The target is a bacterial TfoX N-terminal domain-containing protein, possibly represented here by a single domain.

Target sequence: MTLDRRFASVSANLVAQDPAVEQGRMLHAPGLKISGKFFAFASREDLYVKLPAARVHELLDSGAGRPCEIRKGSPMREWIRLDPIDEDACVAYVNEARDFVARQPRR

Starting binder, an 88-residue minibinder: SNKMTEEEINELIDKMLAQIVDGIFDTDAGEEEDPEKLPEAFMKEAAKLIPKVYKEYKEEGLIDKLPENASEEVLDKVGEVIKKILQQ

Backbone model:
């Protein structure tokens, strides 16, 4: 199962479970929002999630994630690129990001 | 010397770009359904964020070393990033 198909399944389940979560598109990629803010999207077989900078740093240091770069040398501080090994790992990362973004002040 | 090298200027512009795009991701500009309008939506939000990021860098003492066209250069680089993303 590809990540893109896995993310579609995870997304549909989360939208069904959490009324504050809705599907959207981030830069043509399928994504998820909570209360109008993106917290996850899937692009080119990678999962991108918004997490606290300290958590992003942990994932980079452990090798579990790779930088989310706008261009070479410009990593995002609170976004990380991930390749979850299975659906459970994908759900865990997506839920972690949802909870993080839900705690942020509204616009 | 007291003048930044071209490499140092580009690194600072890359940091500003990352900060601007992070701010754009907090808006609904990425939801633009029309791929021909998506770059305009991003550039509209970038234009709002550039003065804020520029003020922050000025307060940190970084702006004195930037070329006068740095905000235009950041805007151009944001446009390049949008074009790359749309190639997907």
């Amino acid at each position: 199962m590809t990540l893109d198909r896995r993310f579609a399944s995870v997304s549909a389940n989360l939208v069904a479970q959490d009324p504050a979560v809705e599907q959207g598109r981030m830069l043509h990629a399928p994504g998820l929002k909570i209360s109008g803010k993106f917290f996850a999207f899937a692009s080119r077989e990678d999962l991108y999630v918004k997490l606290p900078a300290a958590r992003v740093h942990e994932l980079l240091d452990s090798g579990a994630g790779r930088p989310c770069e706008i261009r070479k040398g410009s990593p995002m501080r609170e976004w990380i690129r991930l390749d979850p090994i299975d659906e459970d790992a994908c759900v865990a990362y997506v839920n972690e990001a949802r909870d993080f973004v839900a705690r942020q002040p509204r616009r | 010397s007291n003048k930044m090298t071209e490499e140092e200027i580009n690194e600072l512009i890359d940091k500003m770009l990352a900060q601007i795009v992070d701010g754009i991701f907090d808006t609904d500009a990425g939801e633009e359904e029309d791929p021909e309008k998506l770059p305009e939506a991003f550039m509209k939000e970038a234009a709002k964020l550039i003065p804020k990021v520029y003020k922050e860098y000025k307060e940190e003492g970084l702006i004195d070393k930037l070329p006068e066209n740095a905000s235009e250069e950041v805007l151009d680089k944001v446009g390049e990033v949008i074009k790359k993303i749309l190639q997907q």

All structures and binding outcomes below are computed predictions, not measurements.

## Trial 1: Positions 14, 23 and 86

The predicted outcome of the binder replacements D14→N/G23→E/L86→V is improved engagement of the target. In the first helix, D14 forms a salt bridge with target R71 and a backbone hydrogen bond to S74. N14 keeps the latter, hydrogen-bonds to R71 and the G73 backbone, and rests against G73 and S74. An amide both donates and accepts hydrogen bonds, which may suit this target loop. Binder E23 and V86 make little contact, although their contributions cannot be separated out. The variant becomes the working design.

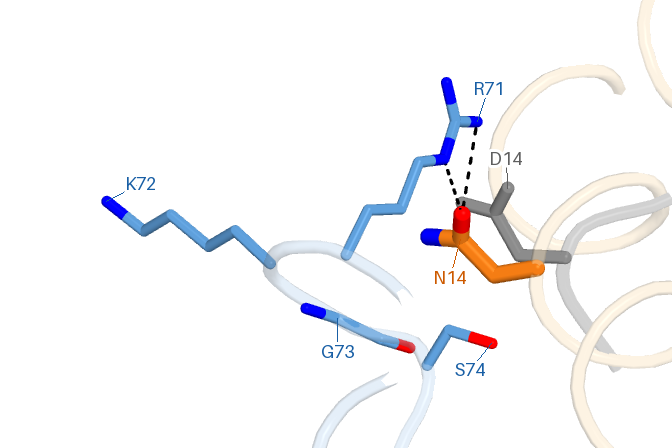
D14→N beside target R71, G73 and S74, with the old side chain gray, the new one orange and target residues blue. Only one of the repeated predictions is pictured each time, with dashes for its possible hydrogen bonds; some don't hold up in repeat predictions, and the text doesn't count them.

## Trial 2: Positions 25 and 32

The affinity conferred by F25→I/E32→A is predicted to exceed that of the working design. Binder F25, in the first helix, lies against target M26 and L27, whereas I25 contacts M26, F38 and W79. The smaller, branched side chain may fit this hydrophobic patch more easily. In the binder's loop, A32 gives up only a glancing contact with target R25, and binder E31 takes over from E33 in pairing with target K33. Both replacements are retained.

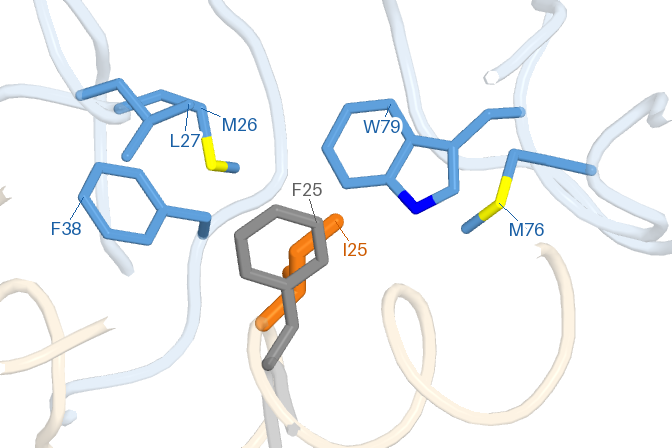
F25→I among target M26, L27, F38 and W79.

## Trial 3: Positions 10, 54 and 85

Carrying N10→D/Y54→F/I85→L, the binder forms a modelled interaction stronger than that of the working design. At position 10 in the first helix, a hydrogen bond to target R71 becomes a salt bridge, a plausible source of the gain. Binder position 54 remains off the interface, and L85 only grazes the target I70 that I85 packed against. All three replacements are carried forward.

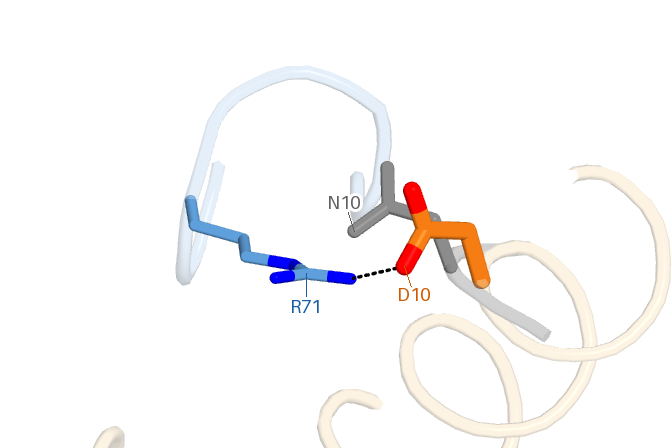
N10→D beside target R71.

## Trial 4: Positions 10, 17, 22 and 42

For D10→Q/L17→F/D22→E/F42→K, the predicted outcome is a large loss of engagement. No reliable complex emerges, so the new contacts are unknown. The replacements remove the charge facing target R71, enlarge the side chain on I70 and R71, lengthen the one on M76, and put a lysine where binder F42 meets L27. Any of these could be responsible, and the working design stands.

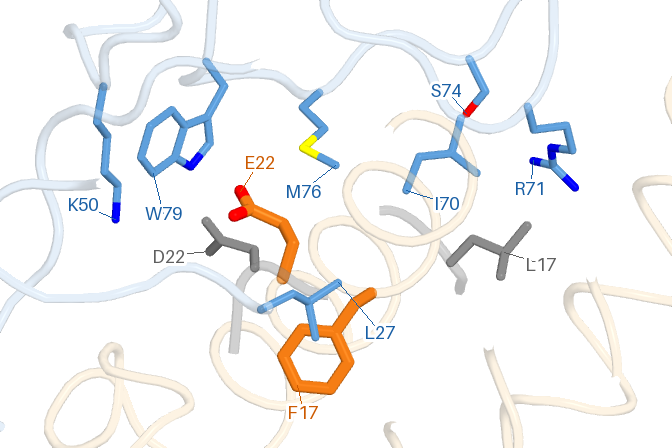
D22→E and L17→F, with target K50, I70, R71 and M76.

## Trial 5: Positions 22, 27 and 42

The computed affinity with D22→F/T27→V/F42→I trails that of the working design by a wide margin. The binder's placement becomes uncertain. Previously, its D22 lay against target M76, T27 brushed R107, and F42 in the second helix covered L27. Crowding near M76 or poorer coverage of L27 might explain the loss, and nothing is kept.

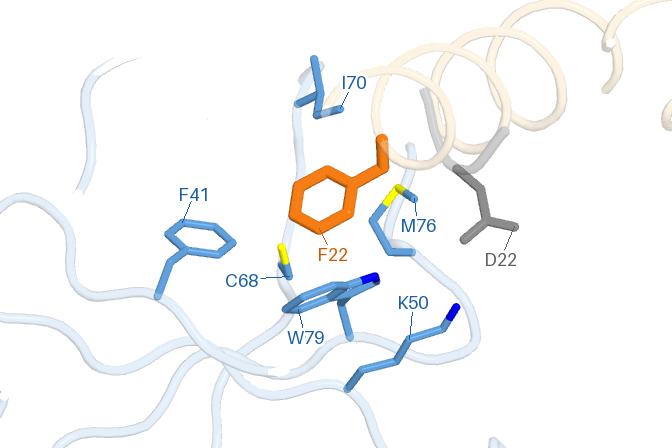
D22→F near target K50, M76 and W79.

## Trial 6: Positions 10, 13 and 28

With D10→H/I13→V/D28→S, the predicted interaction is far weaker than that of the working design. Binder H10 loses the salt bridge to target R71, and V13 loses a marginal contact with the same arginine. In the loop, S28 gains only light contacts with target K33, G36 and F38. Histidine is mostly uncharged at neutral pH, so the missing ion pair is a likely contributor. The variant is dropped.

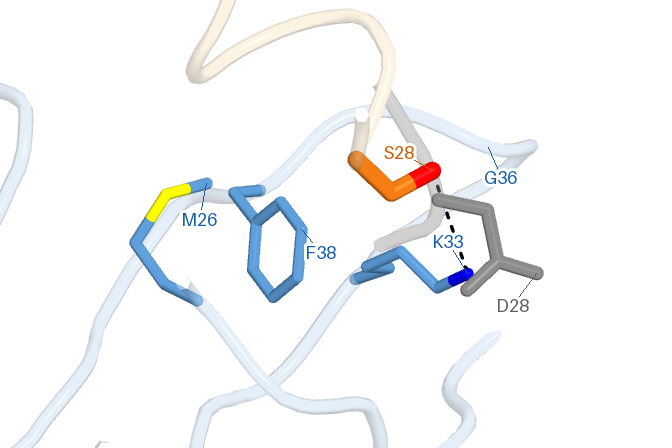
D28→S near target K33, G36 and F38, with the old binder laid onto the new pose.

## Trial 7: Positions 17, 28, 38 and 88

The expected outcome of L17→M/D28→W/L38→D/Q88→E is a steep decline in engagement. Binder L17 had packed against target I70 and R71, and L38 against R25 and L27, while positions 28 and 88 contributed little. Placing a carboxylate beside a leucine may be costly, but without a dependable model of the complex this remains conjecture. The working design is unchanged.

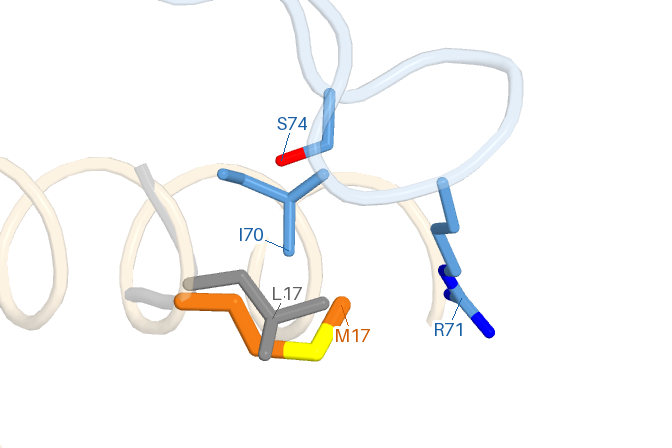
L17→M near target I70, R71 and S74, with the variant laid onto the earlier design's pose.

## Trial 8: Positions 13, 17, 21 and 81

The affinity predicted for I13→S/L17→F/V21→I/V81→I falls far below that of the working design. All four original residues border target I70 or R71, and binder V21 also reaches M76. Three replacements add bulk and may overfill this region, although no credible binding mode is available to confirm it. L17→F also appeared in trial 4, again among other changes. None is adopted.

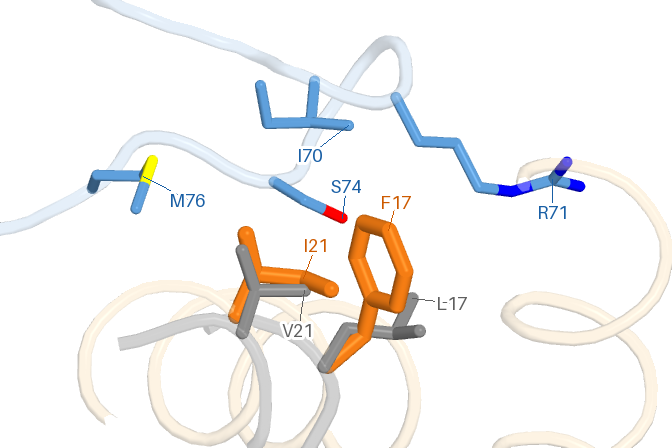
L17→F and V21→I beside target I70, R71 and M76.

## Trial 9: Positions 28, 70, 77 and 78

Bearing D28→F/A70→K/K77→E/V78→L, the binder is predicted to interact more strongly than the working design. In the third helix, K77 had placed a positive charge near target R71, and E77 turns this repulsion into a salt bridge. In the loop, F28 packs against target M26, where D28 had no lasting contact. Binder K70 and L78 stay off the interface.

Elsewhere, binder A29 and G30 gain backbone hydrogen bonds with target K33 and R25, and D22 pairs with K50, while I25 leaves target F38. Both the charge reversal and the new aromatic contact plausibly help. This variant is now the working design.

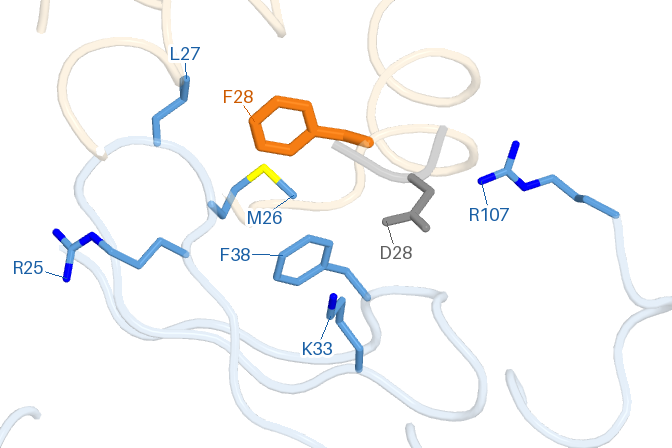
D28→F with target R25, M26, K33 and F38.

## Trial 10: Positions 14 and 21

The modelled outcome of N14→D/V21→E is a severe loss of engagement. The complex cannot be placed with confidence. Binder N14 had bonded to target R71, G73 and S74, and V21 had rested on I70 and M76. Because the starting binder accommodated D14, a charge on that hydrophobic pair is the more suspect change, though neither is tested alone. Both are discarded.

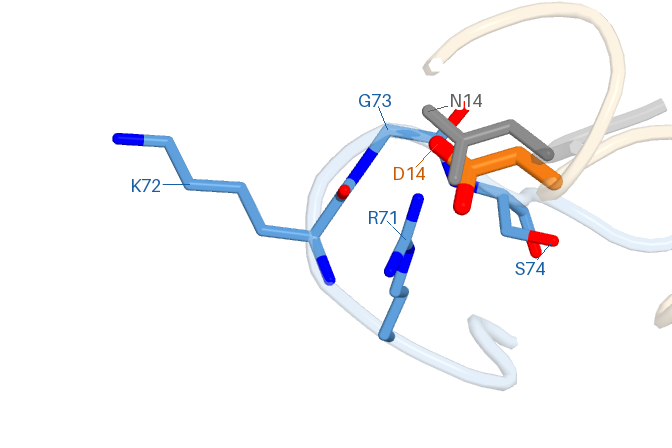
N14→D beside target R71, G73 and S74, with the variant laid onto the earlier design's pose.

## Trial 11: Positions 10, 21 and 22

The affinity conferred by D10→N/V21→A/D22→E is expected to trail that of the working design. Binder N10 reduces the salt bridge with target R71 to a hydrogen bond, and the smaller A21 keeps I70 but loses M76. Binder E22 makes new contacts with target R77, E78 and W79, but abandons K50 and brings its charge close to that of E78. The added contacts apparently fail to compensate, and the working design remains.

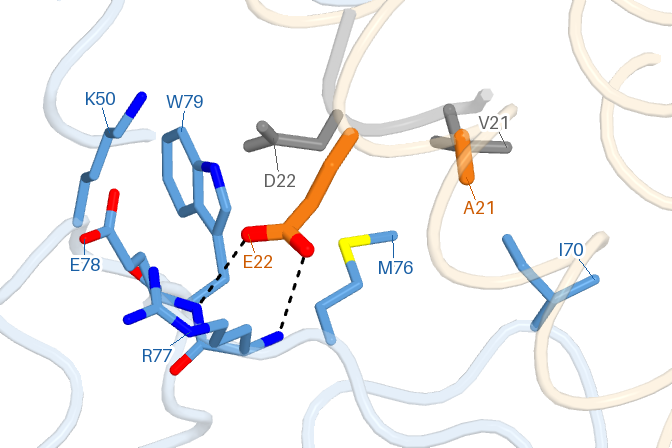
D22→E and V21→A among target K50, I70, M76, E78 and W79.

## Trial 12: Positions 14, 28 and 57

Carrying N14→D/F28→D/Y57→L, the binder has a far weaker computed interaction than the working design. No trustworthy arrangement is found. The reversions remove the amide that bonds to the target G73 backbone and the ring that covers M26. Both aspartates were present in the starting binder, so the contacts do not fully explain a loss this large. Binder Y57 lies off the interface but might support the fold. The variant is set aside.

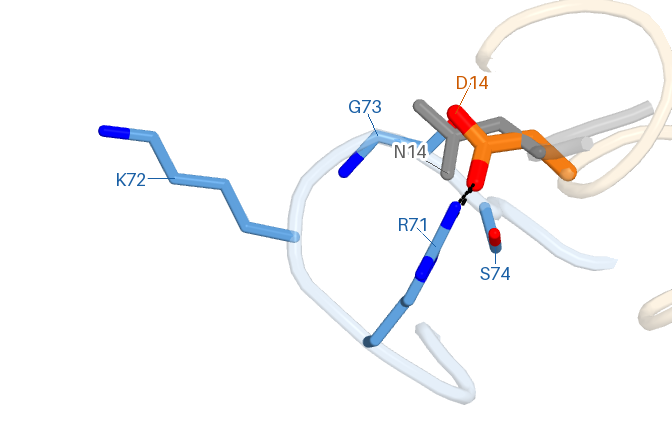
N14→D next to target R71, K72, G73 and S74.

## Trial 13: Positions 14, 28 and 88

The outcome predicted for N14→H/F28→A/Q88→H is much poorer engagement. Binder H14 preserves hydrogen bonds to target R71, G73 and S74, and position 88 remains peripheral. A28, however, no longer reaches target M26. The backbone bond between binder G30 and target R25 also disappears, as does the salt bridge between binder D26 and target K50. These losses suggest that F28 helps seat the loop. No replacement is retained.

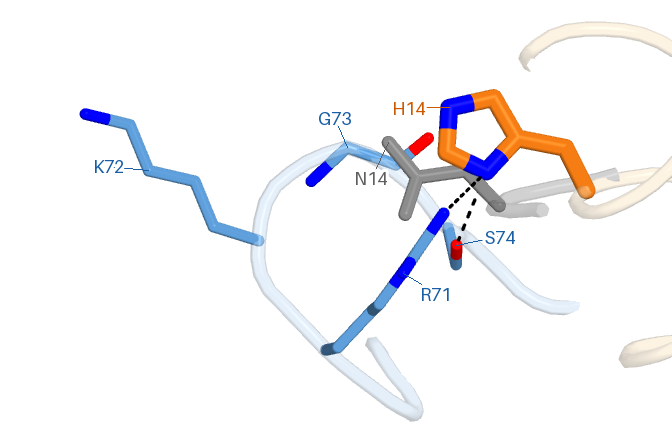
N14→H beside target R71, G73 and S74.

## Trial 14: Positions 10, 39 and 86

With D10→E/P39→M/V86→I, the computed affinity is below that of the working design. Binder E10 keeps the negative charge but only skims target R71, suggesting that side-chain length matters to this salt bridge. M39 loses the proline's faint contact with target L27, while I86 packs there as V86 did. Binder L17 also parts from target I70. The working design is kept.

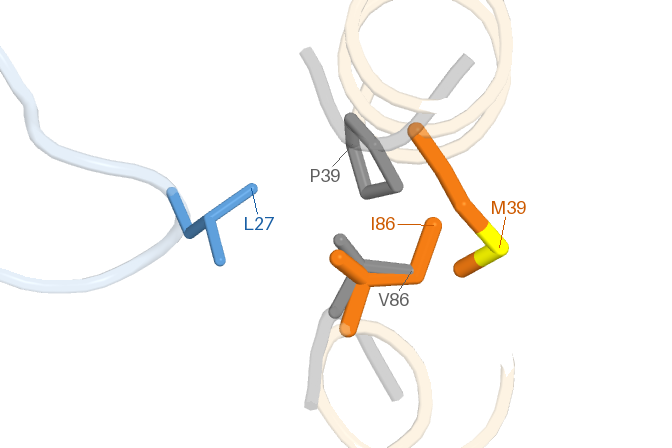
V86→I and P39→M near target L27.

## Trial 15: Positions 18 and 84

Carrying A18→P/K84→E, the binder forms a predicted interaction that roughly matches that of the working design. P18 packs against target S74, P75 and M76, which A18 only brushed, but binder N14 loses its bond to the G73 backbone. The extra packing may be offset by that loss or by proline's tendency to distort a helix. Position 84 makes no lasting contact in either form. Neither replacement is carried forward.

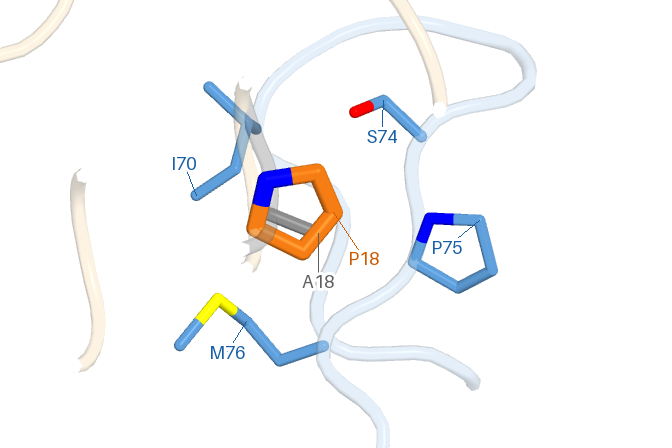
A18→P beside target S74, P75 and M76.

## Trial 16: Positions 18, 28, 38 and 42

The modelled outcome of A18→L/F28→I/L38→E/F42→L is a large drop in engagement. The binder shifts on the target, with L18 now against M26, I70 and M76. Binder positions 28, 38 and 42 lose their respective contacts with target M26, R25 and L27, and N14 loses its bonds to G73 and S74. The bulkier L18 may displace the first helix while the other replacements loosen the neighbouring contacts. The variant is not adopted.

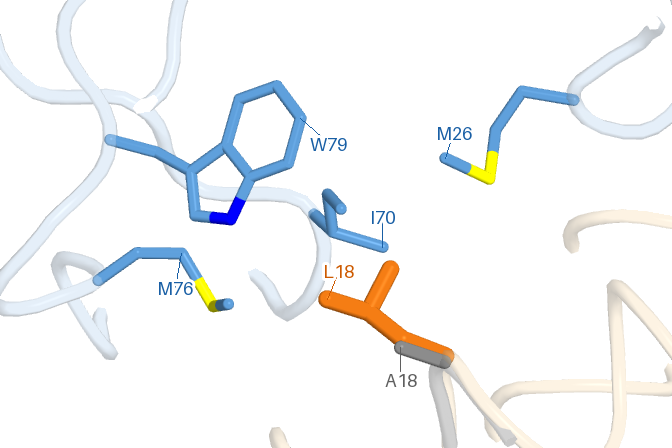
A18→L among target M26, I70 and M76, with the old binder laid onto the new pose.

## Trial 17: Positions 28, 30 and 42

The predicted affinity with F28→Y/G30→A/F42→V is lower than that of the working design. Binder Y28, though still aromatic, does not hold the contact with target M26. A30 loses the backbone bond to target R25, and binder A29 loses its bond to K33, while V42 still meets L27. The loop may need glycine's flexibility or a ring without a hydroxyl, and this trial cannot distinguish the two. The working design stands.

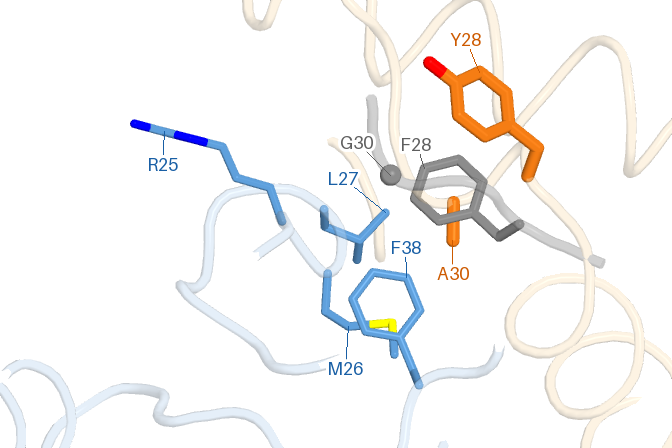
F28→Y and G30→A near target R25, M26 and F38.

## The final design and the target's preferences

The best design is that of trial 9, which accumulates the replacements from trials 1, 2, 3 and 9. Its interface is modelled with confidence, and its predicted binding is far stronger than that of the starting binder.

Final sequence: SNKMTEEEIDELINKMLAQIVDEIIDTFAGEAEDPEKLPEAFMKEAAKLIPKVFKEYKEEGLIDKLPENKSEEVLDELGEVIKKLVQQ

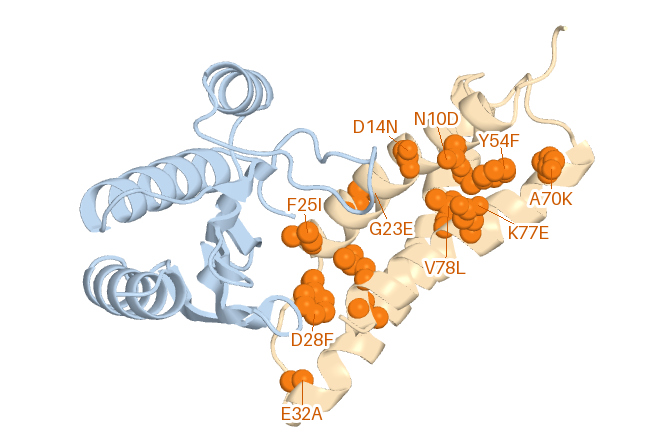
The whole final complex, with the target pale blue, the binder pale orange and side chains that differ from the start as orange spheres.

Because replacements were always tested together, the preferences at individual positions are inferences. Around target R71, the predictions favor acidic partners, binder D10 and E77, with the neutral amide of N14 bonding along the adjoining loop. Binder D22 and D26 pair with target K50, and E31 with K33.

The predictions also favor moderately sized aliphatic residues, binder L17, V21 and I25, over target I70, M76 and M26. In the binder's loop, F28 adds cover on M26, while A29 and G30 provide backbone hydrogen bonds. Binder F42 and V86 meet target L27, and L38 and V81 rest against R25 and R71, respectively.

The predictions weigh against a positive charge near target R71, longer or uncharged side chains at binder position 10, added bulk at 17, and charges at 21, 38 or 42. Every variant that gives up F28 or F42 is also predicted to bind more weakly, so both phenylalanines are best preserved.